The chemical problem at this site is to cover a largely helical surface where nonpolar and aromatic side chains lie among charged ones. The target is a conserved protein from Sulfolobus acidocaldarius, and the binder is an antibody Fv, numbered sequentially along each chain. All structures are computed, and each change in binding is a prediction rather than a measurement.

Target sequence: MSIDKDFLLIQDMILAKTSIEKALLHVNSRNEKTVYSWVQRELSGFFRKYSKNKDLANDIIKIQECISKEDYICLKQQLLSTKKKIEDQIDLLYKSMYRRAS

Starting design: VH: EVQLVQSGAEVKKPGESLKISCKGSGYSLTDYFIGWVRQMPGEGLEWLGIILFGTGETKYSPSFQGQVTISVDKSINTAYLHWSSLKASDTAMYFCARDIGYPLAPSSSKGWKAPWGQGTLVTVSS VL: EIQMTQSPSTLSASVGDRVTITCRASQSVADELAWYQQKPGKAPKLLIYKASTLQSGVPSRFSASGSGTEFTLTISGLQPDDFATYYCQQYFSLPRAFGQGTKVEIK

In silico complex, binder last:
């Protein structure tokens, strides 16, 4: 069923977004000495799962660079940018289902 | 101002067919998923299934697969729940509702709307 | 299929009380969780979506929290209008699922 396939893709993107949101909670709540290890641990599964995803691979590289440089502003900005990209992908998945109706 | 208006109450006998309706008022349902929910007397809410109104694509709860059919008539902005042969155990209140997943309609500065129909009471008895 | 379990099934309370209803999912539903209020003979009314976002027009005494598998709905300062049955619903995956409901009754 094509609706099942579409919803499975959407579920996957929602889980990806949730990982980024949890990382943003660490950014907003942890001290600057420990925040990078918290974010690295939170996102380890996300990095593994999406490292070869065409749309997210570059974002992952940039997040990892911000972590290694311990650059707070970089990290927060890249996490917000990645969240927005994932939200846009979810929107596109819904719109593609809608476009089939026309 | 978005509403879902359901057809009136039904009293039927076992073995009869029935189609109840859910009509969109105030906007086109084309952009939405419409779900159906059953509530047996004194019981909780049970999700029956969903239809993408614009394509007619459906997904049913496994518990109800093969027992009901969800369909649409786009020309009159209406979704349907259909039984080919009613059973006494089909006696319940039936609601249609816009699925609250991702809203396909443009976002509103006044919040997220998730309308429900008023319900259709179906009574099946000898 | 994701199963949703609410507790308690019934809750007796007085006007002014703080009440908490819990909802547990058999697997993660992220934040794709809604809360509904239903009064006898009426359609459910959406209170909360995205686990914690208050629907427009819902009194601020309603609040909710949670993510993943555990969620709560809290009514701070229970009012007479709040005696009703409350349901959680996951909308993360298909099929959707409701909790069994929690009836909030006057003590």
């Amino acid at each position: 069923m094509s609706i099942d396939k579409d919803f499975l893709l959407i579920q996957d993107m929602i889980l990806a977004k949730t990982s980024i949101e949890k990382a943003l909670l660490h950014v907003n709540s942890r001290n600057e000495k420990t925040v990078y290890s918290w974010v690295q641990r939170e996102l380890s599964g996300f990095f593994r799962k999406y490292s070869k995803n065409k749309d997210l691979a570059n974002d992952i590289i940039k997040i990892q660079e911000c972590i290694s440089k311990e650059d707070y502003i970089c990290l927060k900005q890249q996490l917000l940018s990645t969240k927005k990209k994932i939200e846009d992908q979810i929107d596109l998945l819904y719109k593609s289902m809608y476009r089939r109706a026309s | 101002e978005v509403q879902l208006v359901q057809s009136g109450a039904e009293v039927k006998k076992p073995g009869e067919s029935l189609k109840i309706s859910c009509k969109g008022s105030g906007y086109s349902l084309t952009d939405y998923f419409i779900g159906w929910v059953r509530q047996m007397p004194g019981e909780g809410l049970e999700w029956l299934g969903i239809i993408l109104f614009g394509t007619g694509e459906t997904k049913y709860s496994p518990s109800f697969q093969g027992q009901v059919t969800i369909s649409v008539d786009k020309s009159i902005n209406t979704a349907y729940l259909h039984w080919s042969s009613l059973k006494a155990s089909d006696t319940a209140m039936y609601f249609c509702a816009r699925d609250i997943g991702y809203p396909l309609a443009p976002s509103s500065s006044k919040g997220w709307k998730a309308p429900w129909g008023q319900g259709t009471l179906v009574t099946v008895s000898s | 299929e994701i199963q949703m379990t609410q507790s308690p099934s019934t809750l007796s309370a007085s006007v002014g009380d703080r009440v908490t209803i819990t909802c547990r999912a058999s697997q993660s539903v992220a934040d794709e969780l809604a809360w509904y209020q239903q009064k006898p003979g009426k359609a459910p009314k959406l209170l909360i979506y995205k686990a914690s976002t208050l629907q427009s027009g819902v009194p601020s005494r309603f609040s909710a929290s949670g993510s993943g598998t555990e969620f709560t709905l809290t009514i701070s300062g229970l009012q007479p209008d709040d005696f009703a049955t409350y349901y959680c619903q996951q909308y993360f995956s298909l099929p959707r699922a409701f909790g069994q409901g929690t009836k909030v009754e006057i003590k």

At the outset, the heavy chain covers target Ile3, Phe7 and the helical stretch from Ile90 to Ala101, with salt bridges to target Asp4 and Arg100. The light chain lies along target Phe7, Gln11, Ile14 and Leu15. This design is the first lead.

The first step puts leucine in place of heavy-chain Phe33 and lysine in place of light-chain Arg96. Against the target, the pair makes for a far worse predicted binder. Phe33, in CDR-H1, packs against target Ile3, Phe7 and Met97, while Arg96, in CDR-L3, only grazes Phe7. The mutant cannot be placed reliably on the target, so neither mutation can be singled out.

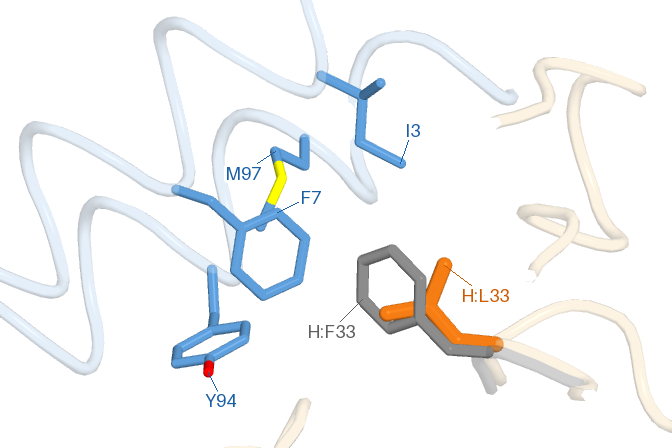
Leucine in place of heavy-chain Phe33, overlaid on the earlier pose near target Ile3, Phe7 and Met97, with the old side chain gray, the new one orange and target residues blue. Throughout, dashed lines are the polar contacts of just the one model drawn; some don't hold up in repeat predictions, and the text doesn't count them.

Where aspartate goes in place of heavy-chain Glu57 and histidine in place of light-chain Ala30, predicted affinity drops sharply. Glu57, in CDR-H2, hydrogen-bonds to target Ser2, rests on Ile3 and forms the salt bridge with Arg100. Ala30, in CDR-L1, brushes target Ile14 and Thr18. A shorter acid might not reach the arginine, and histidine might crowd the helix, but there is no dependable pose to check either idea.

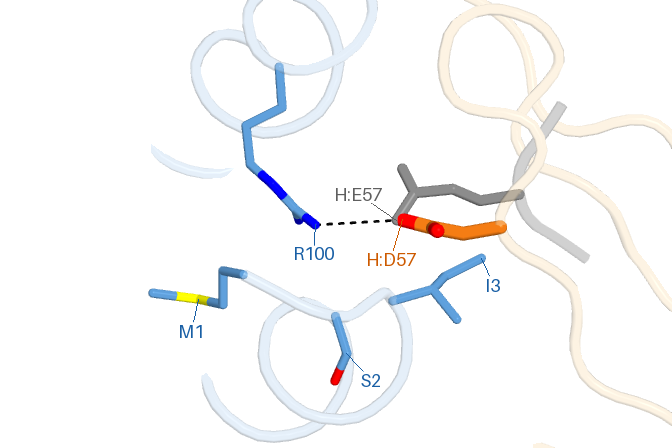
Aspartate in place of heavy-chain Glu57, with target Ser2, Ile3 and Arg100.

With leucine in place of light-chain Ala30 and aspartate in place of light-chain Ser93, the binder is expected to bind much more weakly. One mutation adds bulk beside target Ile14 and Thr18, and the other adds charge where the serine meets target Gln11. Again the complex is too uncertain to read.

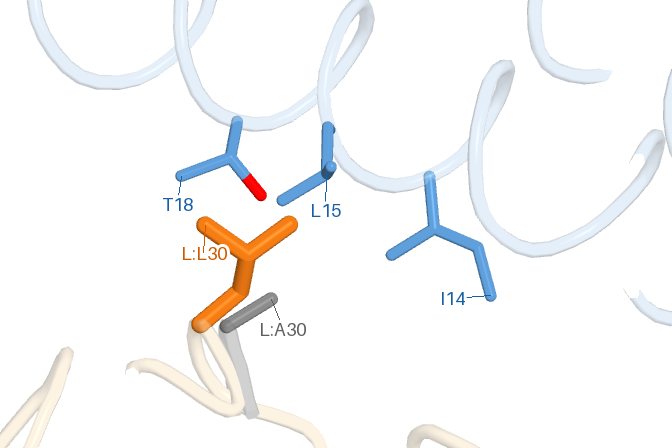
Leucine in place of light-chain Ala30, overlaid on the earlier pose near target Ile14, Leu15 and Thr18.

The mutant with glutamine in place of light-chain Glu32 and leucine in place of light-chain Phe92 should bind more avidly than the current lead. Gln32 keeps the contact with target Ile14, Leu92 keeps those with target Gln11, Ile14 and Leu15, and light-chain Ala30 now settles against target Thr18. A neutral amide is plausibly easier to bury against isoleucine than a carboxylate, and leucine may fit this aliphatic patch more closely than a ring. The credit is shared, and both mutations are carried forward.

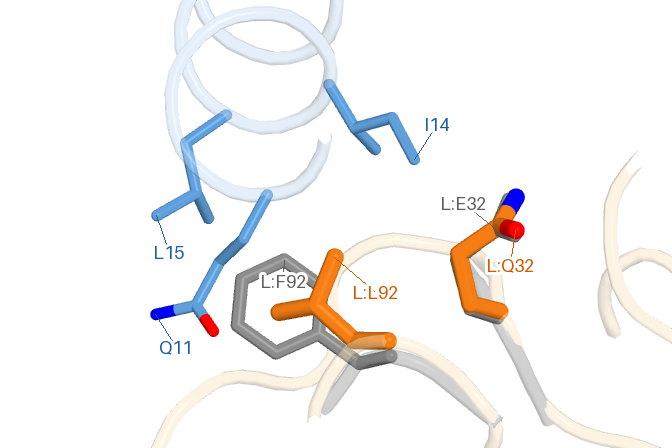
Leucine in place of light-chain Phe92 and glutamine in place of light-chain Glu32, with target Gln11, Ile14 and Leu15.

Against the current lead, serine in place of heavy-chain Ile50 likely loses on binding. The isoleucine, in CDR-H2, only skims target Ile3, and serine makes no lasting contact. Heavy-chain Phe33 also loses its packing on target Met97, which suggests that Ile50 helps support its neighbors.

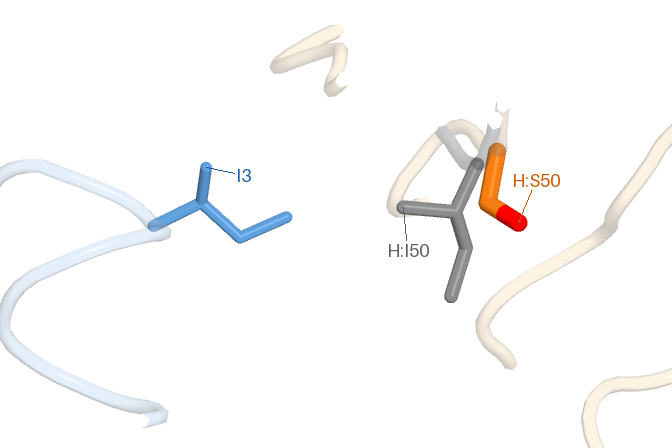
Serine in place of heavy-chain Ile50, with target Ile3.

Consider serine in place of heavy-chain Asp31, isoleucine in place of heavy-chain Thr55 and leucine in place of light-chain Ser93. Predicted affinity is greatly lowered. Ser31 still meets target Tyr98, Ile55 still meets target Arg100 and Ala101, and Leu93 lies more fully against target Gln11. Heavy-chain Glu57 even gains a hydrogen bond to the backbone of target Ile3. These contacts do not explain the loss.

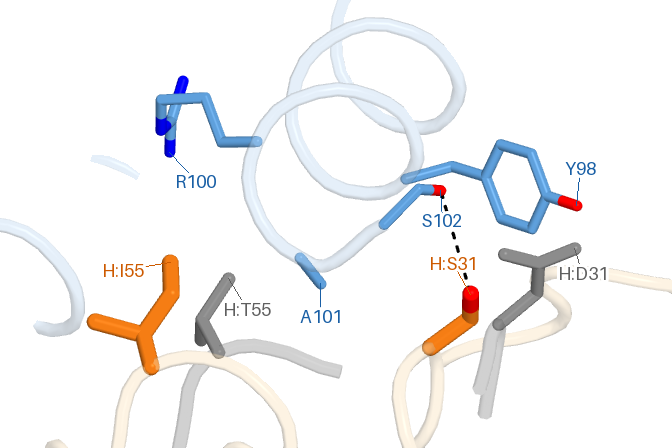
Isoleucine in place of heavy-chain Thr55 and serine in place of heavy-chain Asp31, with target Tyr98, Arg100 and Ala101.

Alanine in place of heavy-chain Asp31, on its own, makes for a better predicted binder. This CDR-H1 position packs against target Tyr98 before and after, and a methyl group probably costs less to desolvate there than an acid. Heavy-chain Leu52 gains contact with target Ala101, and light-chain Asp31 no longer sits close to the like charge of target Glu21, although heavy-chain Tyr102 loses a backbone hydrogen bond with target Tyr94. This mutant becomes the current lead.

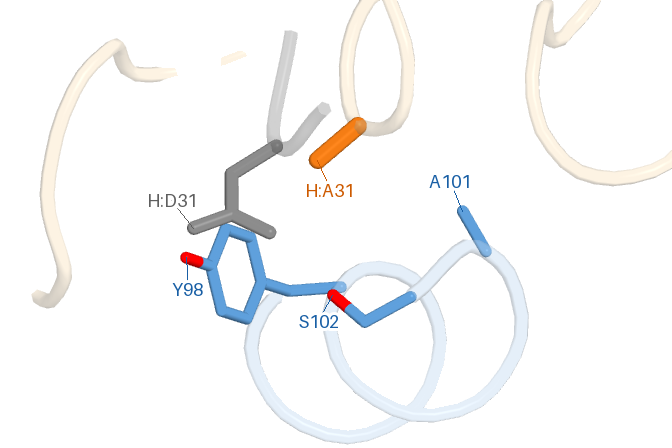
Alanine in place of heavy-chain Asp31, with target Tyr98 and Ala101.

Where glutamate goes in place of heavy-chain Gly101 and valine in place of heavy-chain Pro106, both in CDR-H3, predicted affinity is roughly preserved. The glycine hardly reaches target Tyr94, whereas glutamate packs against Tyr94 and Tyr98 and hydrogen-bonds to the latter. Position 106 stays clear of the target, and heavy-chain Lys59 loses contact with target Ile3. The cost of burying an acid may offset the new bond. The lead stands.

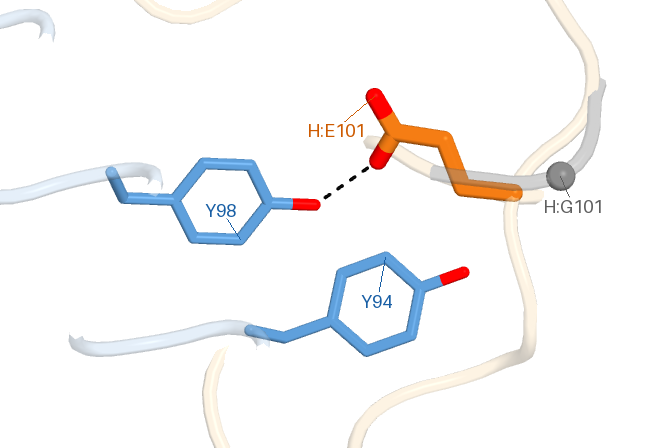
Glutamate in place of heavy-chain Gly101, with target Tyr94 and Tyr98.

With serine in place of light-chain Ala30 and glutamate in place of light-chain Ser93, modelled binding is much weaker. Ser30 trades packing on target Thr18 for a hydrogen bond to it, and Glu93 turns a glancing contact with target Gln11 into another. The contacts give no clear cause, though exposed hydrogen bonds often gain little over those already made with water.

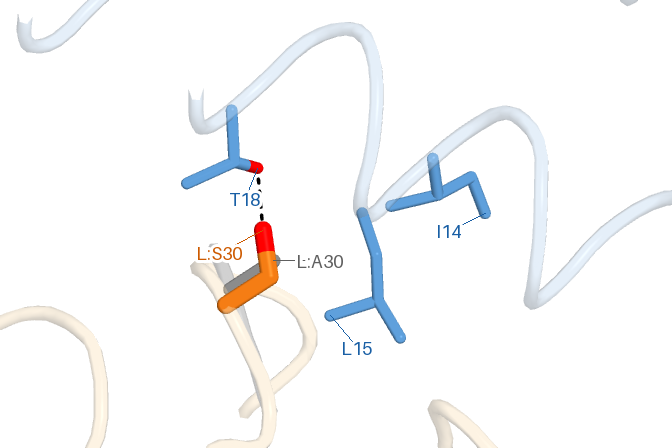
Serine in place of light-chain Ala30, with target Ile14, Leu15 and Thr18.

The mutant with tyrosine in place of heavy-chain Phe33, leucine in place of heavy-chain Pro103 and phenylalanine in place of light-chain Ala30 should bind far less avidly than the current lead. No trustworthy pose emerges. Tyrosine brings a hydroxyl toward nonpolar target Ile3, Phe7 and Met97, and phenylalanine brings a ring toward target Thr18. Pro103 has no steady contact but may stiffen CDR-H3. Any of these changes could be responsible.

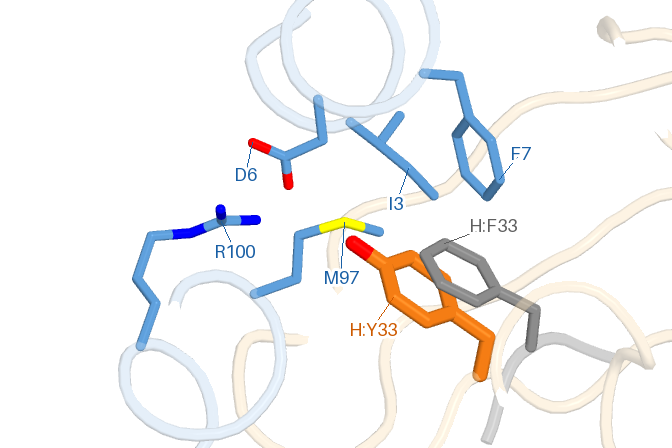
Tyrosine in place of heavy-chain Phe33, with target Ile3, Phe7 and Met97.

Against the current lead, threonine in place of light-chain Ala51 likely ties on binding. Neither residue at this CDR-L2 position holds a contact with the target. Light-chain Ala30 slips off target Thr18 at no evident cost, and the lead is unchanged.

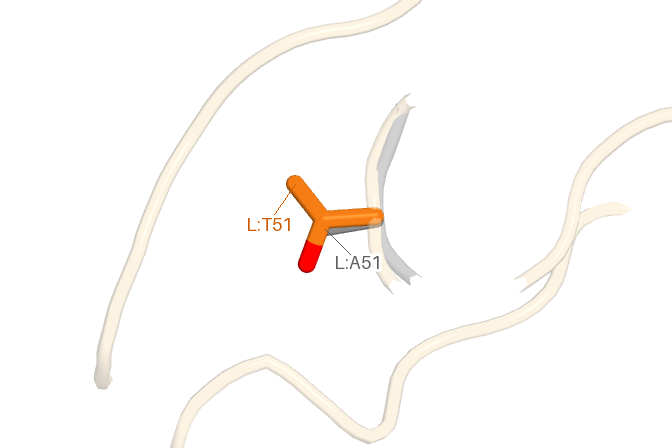
Threonine in place of light-chain Ala51, with no target residue near enough to draw.

Consider leucine in place of heavy-chain Phe33, isoleucine in place of heavy-chain Tyr102 and threonine in place of light-chain Ala51. Predicted affinity is raised. Leu33 keeps target Phe7 but gives up Ile3 and Met97, while position 102, in CDR-H3, shifts from target Tyr94 to Met97. Light-chain Ala30 again leaves target Thr18. Since Thr51 is neutral alone, the gain probably comes from the heavy chain, where the aliphatic residues may share the nonpolar patch well. Leu33 also appears in the first step, so its effect seems to depend on its surroundings, or the loss there comes from light-chain Lys96. All three mutations enter the lead.

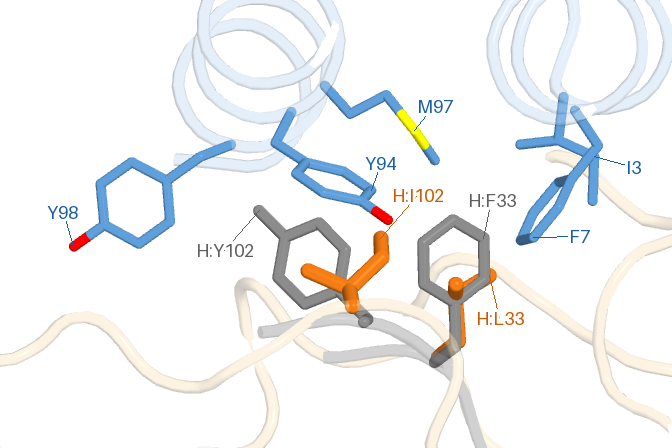
Isoleucine in place of heavy-chain Tyr102 and leucine in place of heavy-chain Phe33, with target Phe7, Tyr94 and Met97.

Methionine in place of heavy-chain Glu57 makes for a far worse predicted binder. It lies against target Met1 and Ser2, giving up the packing on Ile3 and the salt bridge with Arg100. Heavy-chain Leu52 and Thr55 lose target Ile3 and Arg100, respectively. This single mutation suggests that the glutamate anchors CDR-H2, with both its charge and its reach mattering, given the earlier aspartate mutant.

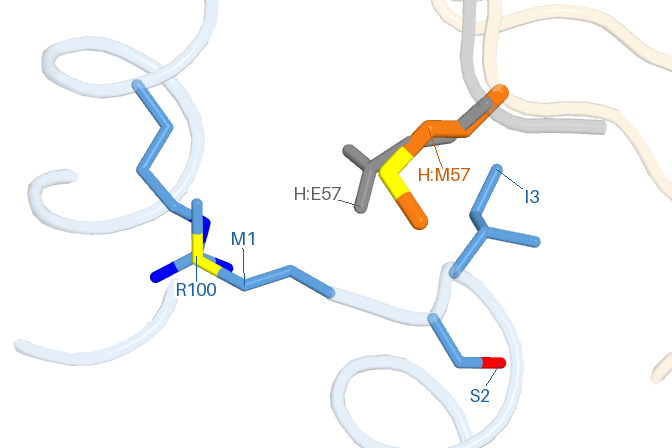
Methionine in place of heavy-chain Glu57, with target Met1, Ser2, Ile3 and Arg100.

Where valine goes in place of heavy-chain Leu52 and glycine in place of heavy-chain Lys59, predicted affinity falls. Valine keeps target Ile3 but no longer reaches Ala101. Glycine gives up the salt bridge with target Asp4 and most of the contact with Ile3. New backbone hydrogen bonds from heavy-chain Thr58 to target Met1 and Ile3 apparently do not compensate.

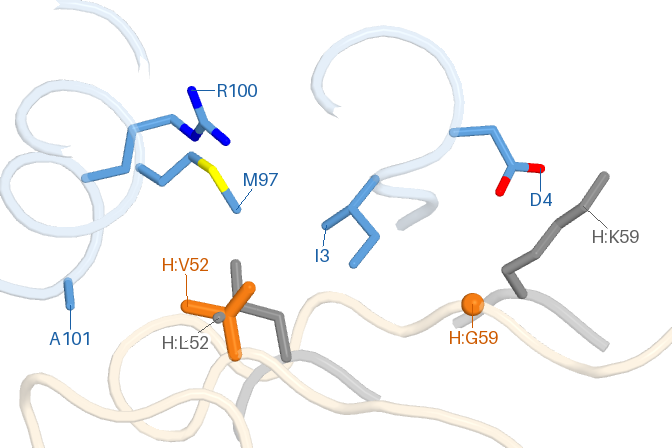
Valine in place of heavy-chain Leu52 and glycine in place of heavy-chain Lys59, with target Ile3, Asp4 and Ala101.

With tryptophan in place of heavy-chain Gly54, leucine in place of heavy-chain Ile102 and tyrosine in place of light-chain Ala30, the binder is expected to bind much more weakly. Gly54 just brushes target Ala101, Ile102 rests on target Met97, and Ala30 skims target Ile14, Leu15 and Thr18. Large rings at close approaches could cause crowding, but the mutant has no reliable pose to confirm it.

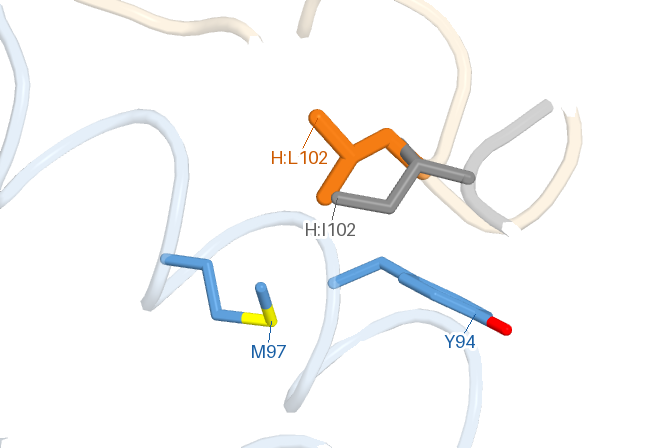
Leucine in place of heavy-chain Ile102, with target Tyr94 and Met97.

The mutant with serine in place of heavy-chain Glu57 and glycine in place of light-chain Ser28 should bind far less avidly than the current lead. Ser57 hydrogen-bonds to the backbone of target Ile3 but cannot form the salt bridge with Arg100. Heavy-chain Thr55 loses that arginine too, and heavy-chain Ile102 loses target Met97. Gly28 drops a faint contact with target Leu15. The missing glutamate is the likelier cause, given the methionine result.

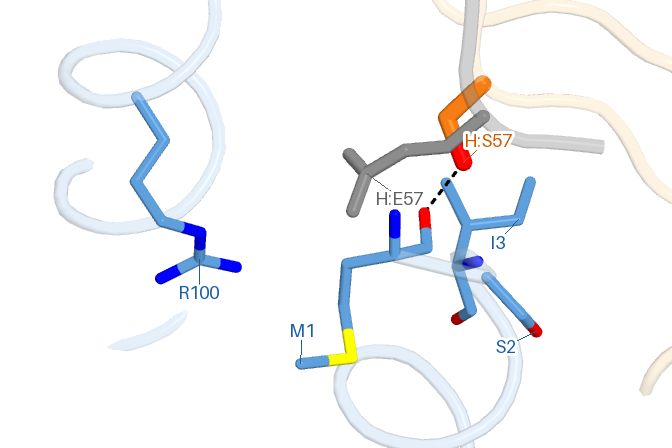
Serine in place of heavy-chain Glu57, with target Ile3 and Arg100.

Against the current lead, tyrosine in place of light-chain Ser28 likely loses on binding. At the edge of CDR-L1, the serine scarcely meets target Leu15, whereas tyrosine packs against Leu15 and Thr18 and hydrogen-bonds to Lys22. Heavy-chain Gly101 also gains a backbone hydrogen bond with target Tyr94. The added contacts leave the loss unexplained.

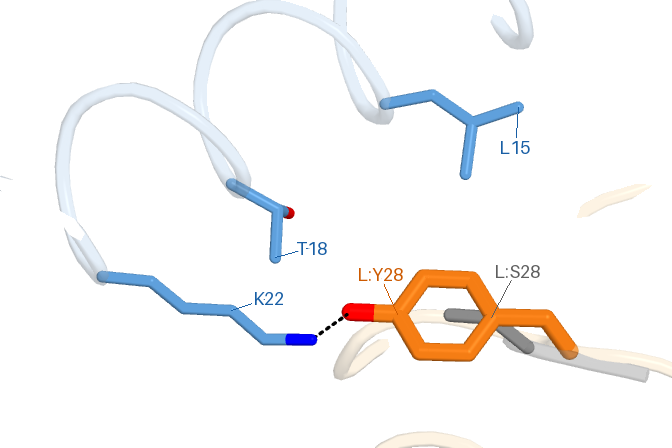
Tyrosine in place of light-chain Ser28, with target Leu15, Thr18 and Lys22.

The best design overall carries heavy-chain Ala31, Leu33 and Ile102 with light-chain Gln32, Thr51 and Leu92. Its interface is confidently modelled, and it is predicted to bind far better than the starting design.

Final design: VH: EVQLVQSGAEVKKPGESLKISCKGSGYSLTAYLIGWVRQMPGEGLEWLGIILFGTGETKYSPSFQGQVTISVDKSINTAYLHWSSLKASDTAMYFCARDIGIPLAPSSSKGWKAPWGQGTLVTVSS VL: EIQMTQSPSTLSASVGDRVTITCRASQSVADQLAWYQQKPGKAPKLLIYKTSTLQSGVPSRFSASGSGTEFTLTISGLQPDDFATYYCQQYLSLPRAFGQGTKVEIK

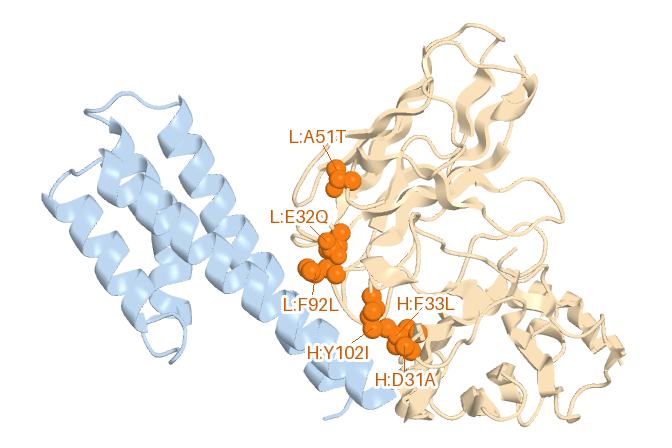
The whole final complex, with the target pale blue, the binder pale orange and the side chains that differ from the start as orange spheres.

For this target, the predictions favor compact, uncharged side chains on the nonpolar patches: heavy-chain Ala31 on target Tyr98, heavy-chain Leu33 and light-chain Leu94 on Phe7, heavy-chain Ile102 on Met97, and light-chain Gln32 and Leu92 around Ile14. Only the gain from Ala31 is isolated. In CDR-H2 they favor keeping nonpolar Ile50 and Leu52 near target Ile3, Lys59 opposite target Asp4 and, most clearly, Glu57 opposite target Arg100.

The predictions disfavor replacing that glutamate, trimming the other CDR-H2 side chains, or placing tyrosine at light-chain position 28. They also lean toward leaving light-chain Ala30 and Ser93 alone, since every mutant that alters either fares far worse, although always alongside other mutations. Extra hydrogen bonds or bulk at the rim bring no predicted gain in these steps, while every improvement includes replacing an acid or an aromatic ring with a neutral side chain no larger than the original.